Nanobody design against a ribonuclease P protein

The target is the protein component of ribonuclease P from Bacillota, or possibly one domain of it: MEKSKKVQTLKENHLFSRLYSRGKSVSSKTVAVYSMKNYAADGTRVGITVSKSRGNAVVRNRTKRKLREAYRALHPFVKENFLIVIVARQACVSASVADITEDLYNLLQKAALLKNRT

The starting binder is a 117-residue nanobody: QVQLQESGGGLVQPGGSLRLSCAASGFTSSTYSRRWYRQAPGEEREFVAFILLEPNVTNYADSVKGRFTISRDNGKNTLYLQMNSLKPEDTAVYFCVASLSSYVRSWGQGTQVTVSS

Folding the sequences together gives this model.
Amino acid sequence: MEKSKKVQTLKENHLFSRLYSRGKSVSSKTVAVYSMKNYAADGTRVGITVSKSRGNAVVRNRTKRKLREAYRALHPFVKENFLIVIVARQACVSASVADITEDLYNLLQKAALLKNRT
Amino acid sequence: QVQLQESGGGLVQPGGSLRLSCAASGFTSSTYSRRWYRQAPGEEREFVAFILLEPNVTNYADSVKGRFTISRDNGKNTLYLQMNSLKPEDTAVYFCVASLSSYVRSWGQGTQVTVSS
Repeated sequence: MEKSKKVQTLKENHLFSRLYSRGKSVSSKTVAVYSMKNYAADGTRVGITVSKSRGNAVVRNRTKRKLREAYRALHPFVKENFLIVIVARQACVSASVADITEDLYNLLQKAALLKNRT
Repeated sequence: QVQLQESGGGLVQPGGSLRLSCAASGFTSSTYSRRWYRQAPGEEREFVAFILLEPNVTNYADSVKGRFTISRDNGKNTLYLQMNSLKPEDTAVYFCVASLSSYVRSWGQGTQVTVSS
């Protein structure tokens, strides 16, 4: 029986900065994705950014939960050994988990972050 | 042009089950997600269920979790909604929706589901 892998978090501020400045970026209505190869080869690590301009703490925490739910559903299909940051855009605040999942899937595919399923 | 036709609605008693179908014609093989919405008289349309066709990822409204299952037939352009443990609150017109591209969605005409004794 396969066990779900827990999503490893990206914690280091300098990695967020590097992703924003040098990472591959793609964006959609609700989210943007920044990515680069994780040369440490210790798995894929994911950060979520919801800026203070999106709302108060309640709004930002709800937005983060929606993003985590959407990414968790897609995580089994994501390639290993990448650094990824998912950024909430303004439309993410009012978006459903279904809307966010659809956008995130499209961006992960566009960024070549999904496993080959042949 | 994509056309969607829902079927399988009807009258059922509380606690009963129904399976809705949504037949697609046109070029739906390029769609990457499908949804069910419902609308009771005098109400706004309400999200029910979502499926991402590849990979096979689903999401449900809280009011239907554990009772409804969205699925599709891989060999056909048919979307299903299995509705179990039906309640009077589930009474509505049910619509099938297909996402064809980024923000282009096509809607069916709806099928009536009535749950009453």

The site is mostly helical, taking in target residues E69, A73, L74 and F77 and a stretch running from V97 through A98, D99, T101, E102, D103 and Y105 to N106. Target loops contribute S28, K29, T30 and R117. Numbering is sequential along each chain and follows no antibody scheme.

All structures and binding outcomes here are computed predictions, not measurements. Each trial is built on the best design so far, the reference, and its changes are kept only if it does better. The first reference is the starting nanobody, which the model cannot place on the target with confidence.

Trial 1. V57M lengthens a hydrophobic side chain in the binder's CDR2, where the valine has no known contacts. With V57M, the binder is predicted to grip the target worse. Its placement remains uncertain, so the structure offers no explanation.

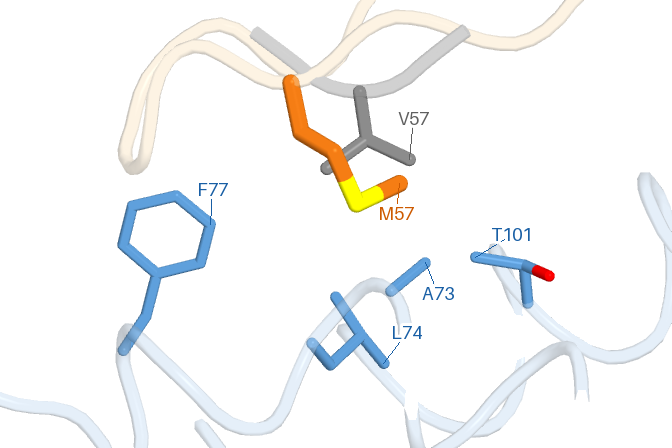
V57M near target A73, L74, F77 and T101, with the old side chain gray, the new one orange and target residues blue. The close-ups each come from a single predicted structure, whose polar contacts are dashed; the text follows the consensus of the predictions, so the two can differ.

Trial 2. Y103L+R105Q removes an aromatic ring and a positive charge from the binder's CDR3, neither with an identifiable partner. For this variant, the predicted affinity declines. No reliable pose emerges, and the two effects cannot be separated.

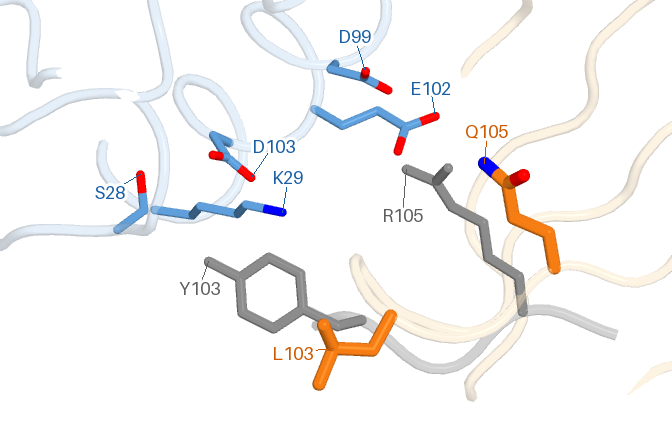
Y103L+R105Q near target S28, K29, D99, E102 and D103.

Trial 3. Y103G strips the side chain from that same binder tyrosine. Predicted binding goes down, and the complex is still unsettled. Glycine may make CDR3 more flexible, but there are no contacts to support a specific reason.

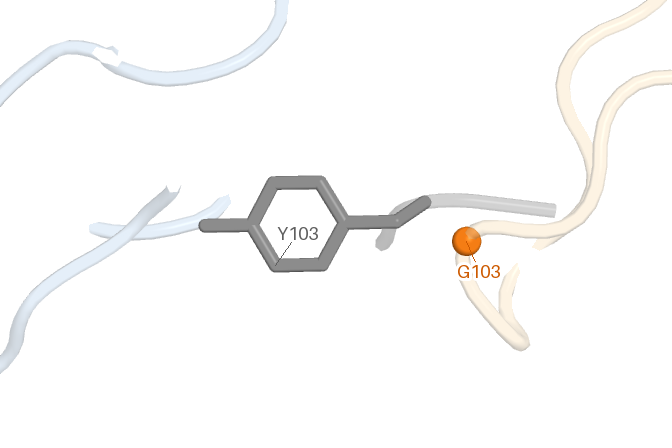
Y103G in superposed designs, with no target residue close enough to draw.

Trial 4. R105H replaces the binder's arginine, still without an assigned partner, with a shorter, mostly neutral side chain. The binder is expected to grip worse, and again has no dependable pose. The site's acidic residues may prefer a positive charge here.

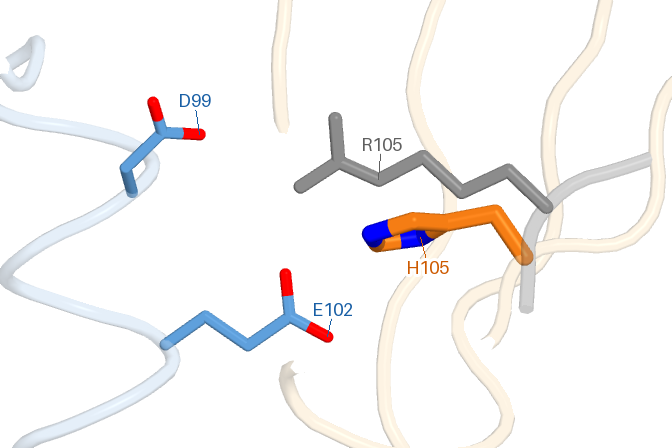
R105H near target D99 and E102.

Trial 5. S101Y puts a large aromatic side chain in the binder's CDR3, in place of a serine with no known contacts. The predicted affinity improves, and this variant becomes the reference. There is now a credible pose, with binder Y101 resting against target S28 and N106 and its backbone hydrogen bonding to target E102. The ring probably supplies enough surface to settle the loop in one orientation.

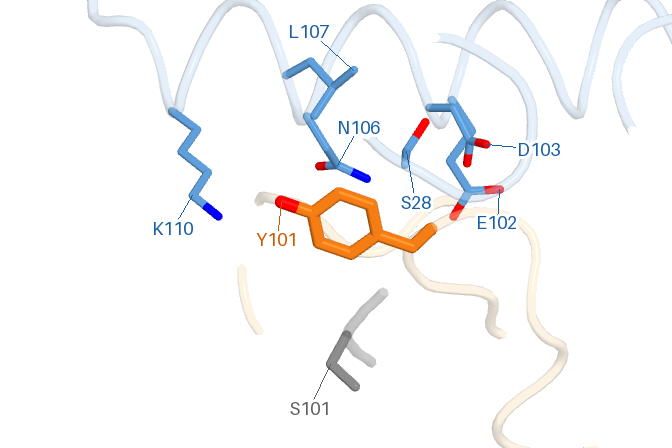
S101Y in superposed designs, near target S28, E102, D103, N106, L107 and K110.

Trial 6. F50K+V57Q changes two CDR2 residues: binder F50 lies against target A98, T101 and E102, and binder V57 against target F77. Predicted binding falls sharply, and the pose becomes uncertain. Both changes put polar groups where nonpolar side chains covered the target, a likely cost, though this trial cannot apportion it.

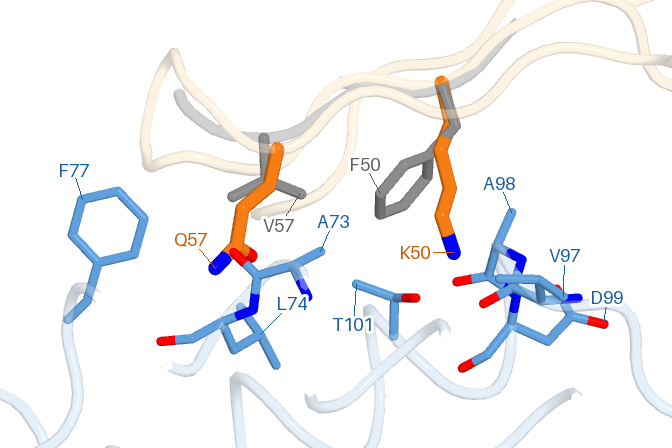
F50K+V57Q in superposed designs, near target A73, F77, A98 and T101.

Trial 7. Y103G is tried on the new reference, where the binder's tyrosine leans on target K29. With this change, the modelled grip is worse. Glycine makes no lasting contact, and its neighbors rearrange. Binder Y32 meets target E102, and binder R105 forms salt bridges with target D99 and E102. Meanwhile binder S33 and the L100 backbone let go of target E102, and binder Y101 leaves target S28. The new pairings apparently do not repay these losses, suggesting that the tyrosine helps position CDR3.

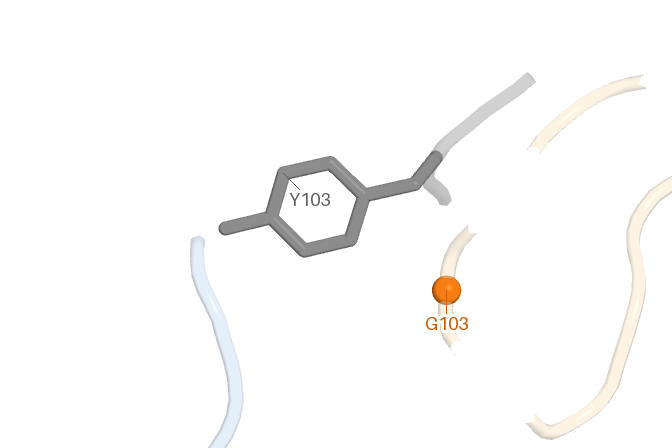
Y103G in superposed designs, with no target residue near enough to show.

Trial 8. T31I swaps a hydroxyl for extra hydrocarbon in the binder's CDR1, where the threonine only grazes target Y105, N106 and Q109. The predicted affinity declines steeply, and no trustworthy pose remains. Isoleucine may suit this partly polar edge poorly, but such light contacts do not explain so large an effect.

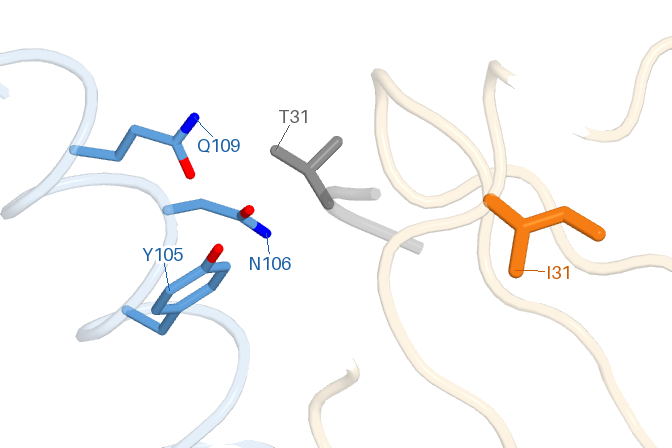
T31I in superposed designs, near target Y105, N106 and Q109.

Trial 9. R34M removes the charge from a binder CDR1 residue that has no persistent contact with the target. Computed binding goes down a long way, and the model can no longer place the binder. No lost contact accounts for this. The arginine may support the nanobody's own structure or help offset the site's negative charge.

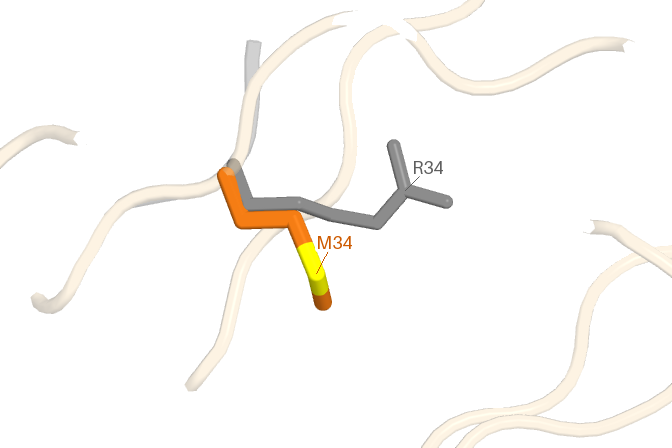
R34M, with no target residue close enough to draw.

Trial 10. L100Q+Y103W alters the binder's CDR3, where the L100 backbone hydrogen bonds to target E102 and Y103 touches target K29. The binder is predicted to grip much worse, with no convincing pose. Glutamine could make the same backbone bond, so an altered loop shape or the bulk of tryptophan seems a likelier cause, though neither change is isolated.

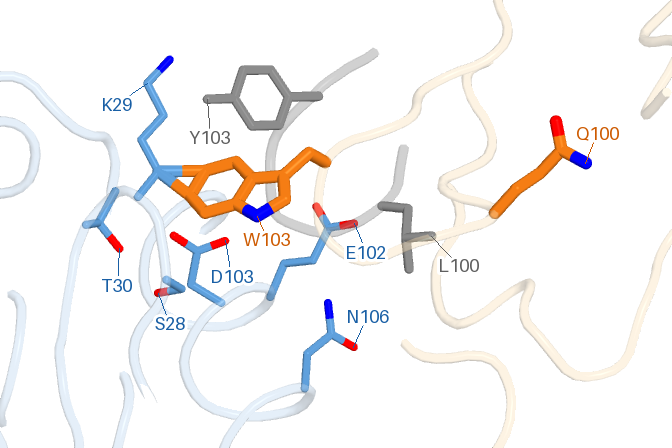
L100Q+Y103W near target S28, K29, T30, E102, D103 and N106.

Trial 11. R35N shortens and neutralizes a binder CDR1 residue that forms salt bridges with target D99 and E102. The expected affinity declines greatly, and the pose dissolves. Those acids sit about a helical turn apart, well placed to share an arginine, and asparagine presumably lacks the reach and charge to serve them.

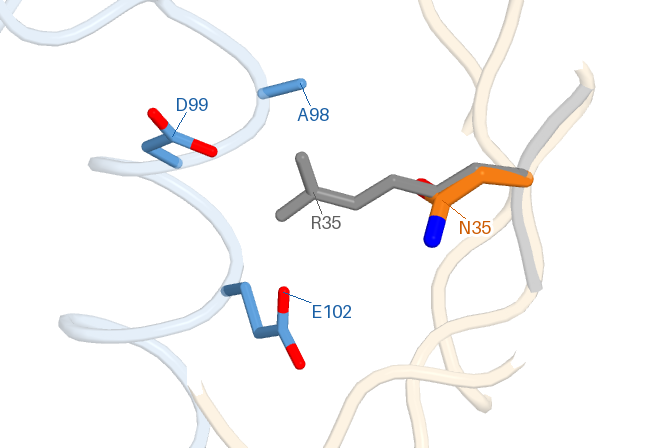
R35N in superposed designs, near target A98, D99 and E102.

Trial 12. T31S+F50Y removes a methyl from binder T31, which brushes target Y105, N106 and Q109, and adds a hydroxyl to binder F50, which covers target A98, T101 and E102. Predicted binding drops heavily, leaving no reliable pose. The hydroxyl could be hard to bury against the helix, or threonine's shape could matter to CDR1. Either or both may be responsible.

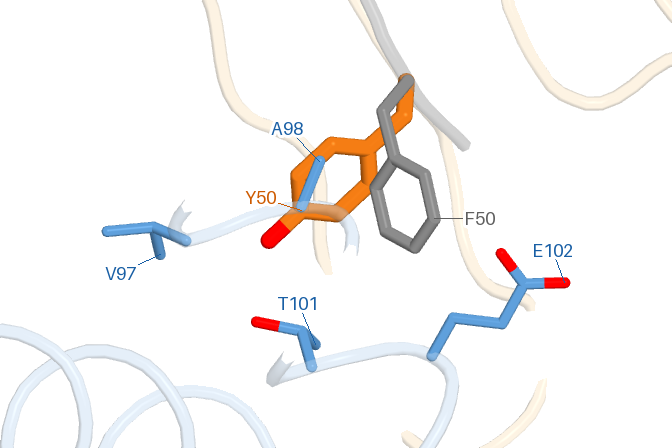
F50Y in superposed designs, near target V97, A98, T101 and E102.

Trial 13. Y32V+N56G shrinks one binder residue in CDR1 and one in CDR2, neither in regular contact with the target. With this pair, the binder is predicted to grip better, and both changes enter the reference. Binder V32 now sits against target E102, while G56 stays clear. Binder Y103 gains a hydrogen bond to the backbone of target K29, and binder R105 a salt bridge to target D99. The binder gives up its S33 packing and L100 backbone bond to target E102, along with its Y101 contact with target S28. Valine may let the loops seat better, and glycine may ease the CDR2 turn, but the credit belongs to the pair.

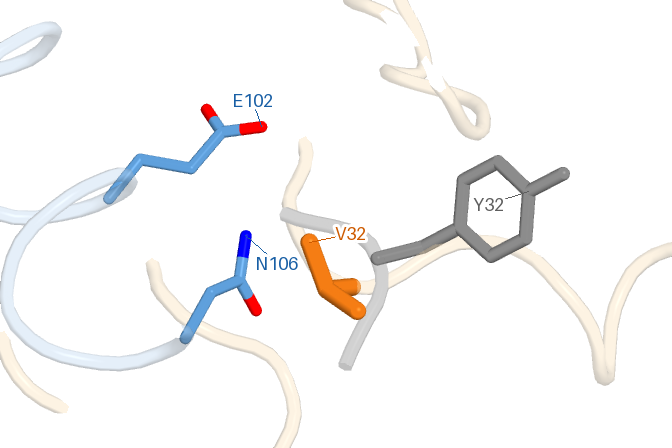
Y32V near target E102 and N106.

Trial 14. F50K is tested alone, replacing the binder ring that lies over target A98, T101 and E102. The predicted affinity declines sharply, and the binder loses its defined position. Although acids are nearby, this spot seems to need a flat nonpolar surface more than a positive charge. This change could by itself account for trial 6.

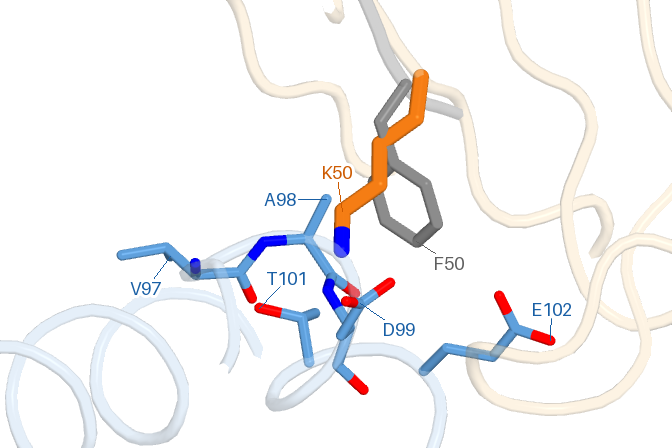
F50K in superposed designs, near target V97, A98, D99, T101 and E102.

Trial 15. R105H returns, now that the binder's arginine forms a salt bridge with target D99. Modelled binding goes down substantially. Histidine holds no stable contact, binder E54 comes away from target R117, and binder Y103 loses its bond to the target K29 backbone. The salt bridge probably steadies the wider interface, and histidine seems too short and too weakly charged to replace it.

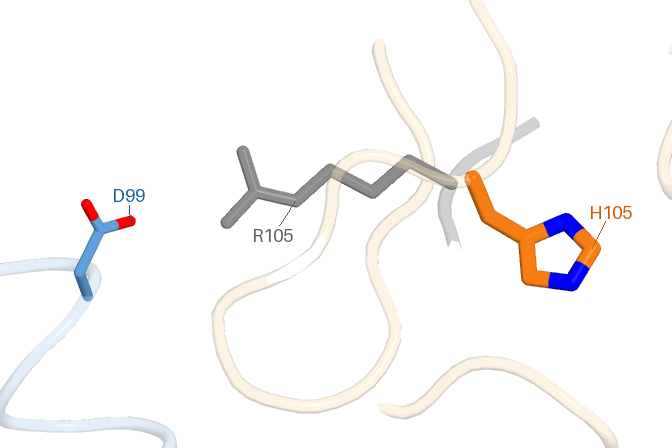
R105H near target D99.

Trial 16. R35K+S99H changes the binder arginine that pairs with target D99 and E102, and the binder CDR3 serine that hydrogen bonds to target E102. The predicted grip is far worse, with no settled pose. Lysine keeps the charge but lacks arginine's broad hydrogen-bonding head, while histidine may crowd the serine's space. The trial cannot tell these possibilities apart.

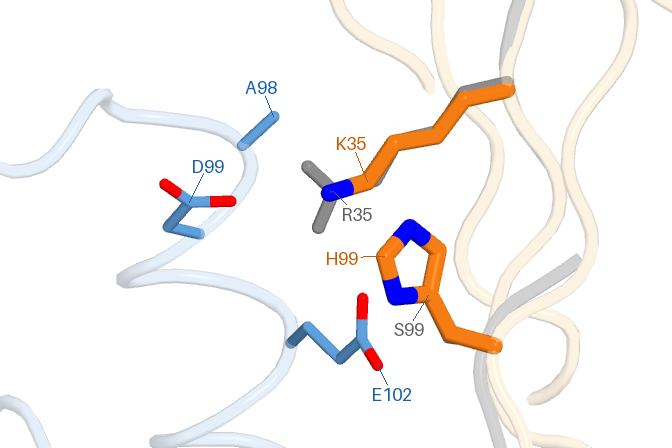
R35K+S99H in superposed designs, near target A98, D99 and E102.

Trial 17. V57D introduces an acid where the binder's valine nestles against target A73 and F77. The computed affinity declines severely, and the placement becomes unreliable. Burying a carboxylate on this nonpolar patch is probably costly. Since methionine also lost ground in trial 1, compact shape may matter alongside hydrophobicity.

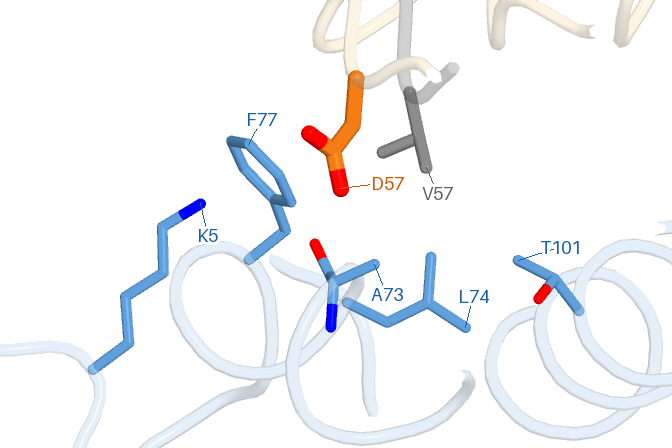
V57D near target K5, A73, L74, F77 and T101.

Trial 18. P55L replaces a binder CDR2 proline that rests on target F77 and Y105. Predicted binding goes up markedly, and the variant becomes the reference. Leucine keeps the same partners, and over in CDR3 binder S102 gains a hydrogen bond to target D103. The longer, branched side chain probably fits the aromatic rings more fully, and removing proline may also relax the loop.

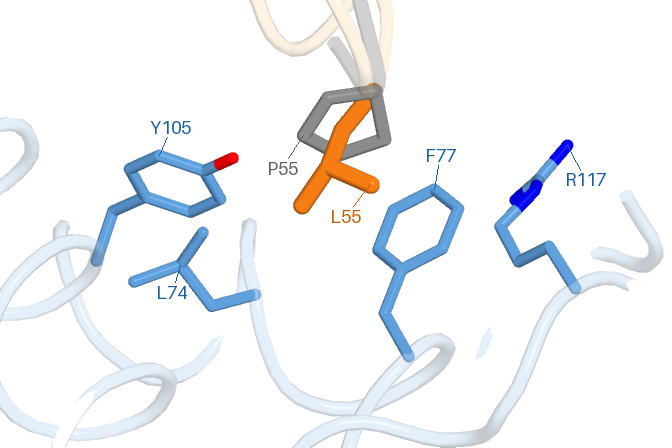
P55L near target L74, F77, Y105 and R117.

Trial 19. F50K+L55W changes the binder phenylalanine over target A98, T101 and E102, and the binder leucine on target F77 and Y105. With these changes, the binder is expected to grip far worse, and no firm pose survives. F50K alone did the same in trial 14, so this says little about tryptophan at position 55.

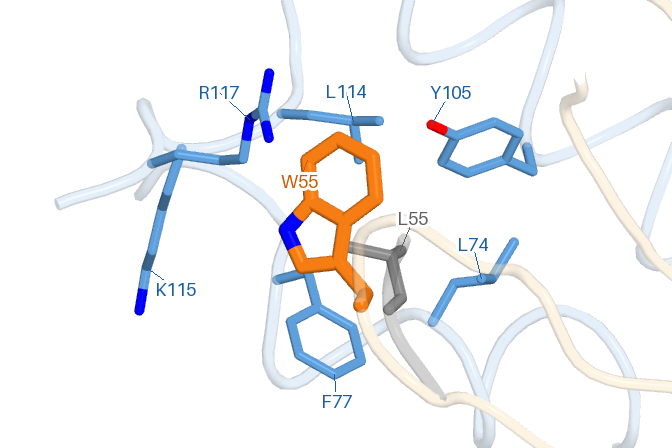
L55W near target L74, F77, Y105, L114, K115 and R117.

The best design is the one from trial 18, carrying Y32V+P55L+N56G+S101Y. It has a confidently modelled interface and is predicted to bind far better than the start.

Its sequence is: QVQLQESGGGLVQPGGSLRLSCAASGFTSSTVSRRWYRQAPGEEREFVAFILLELGVTNYADSVKGRFTISRDNGKNTLYLQMNSLKPEDTAVYFCVASLYSYVRSWGQGTQVTVSS

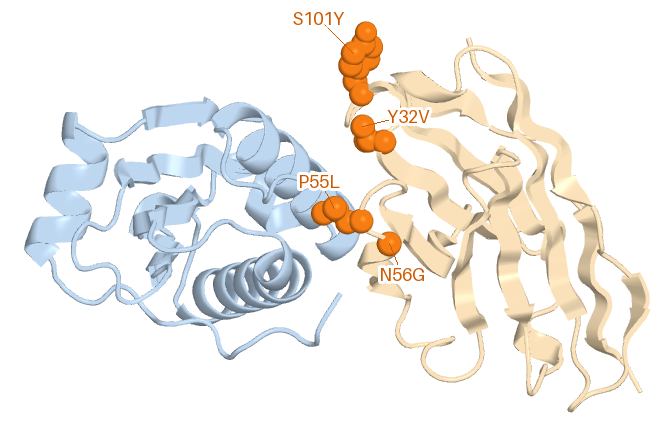
The final complex, with the target pale blue, the binder pale orange and side chains that differ from the start as orange spheres.

The predictions favor a binder that covers the target's nonpolar surface with well-fitted hydrophobic side chains. Binder F47 and F50 sit on target A98, with F50 extending over target T101 and E102. Binder L52 meets target Y105, binder L55 spans target F77 and Y105, and the compact binder V57 fits target A73 and F77. At the edge, binder N59 hydrogen bonds to target E69 and touches target V97.

For the target's acidic face, they favor arginines and small hydrogen-bonding residues. Binder R35 pairs with target D99 and E102, and binder R105 with target D99. Binder S33 hydrogen bonds to target E102, with binder V32 packed alongside, and binder S102 bonds to target D103 and N106. Binder Y103 links target D103 to the loop at target K29. Tyrosine is also favored at binder position 101, where it first settled the pose, although it is not among the final model's main contacts.

The predictions argue against charge at binder positions 50 and 57, against shorter, neutral replacements for R35 or R105, and against stripping the ring from Y103. They also favor leaving binder T31 and R34 alone, even though these make little or no direct contact.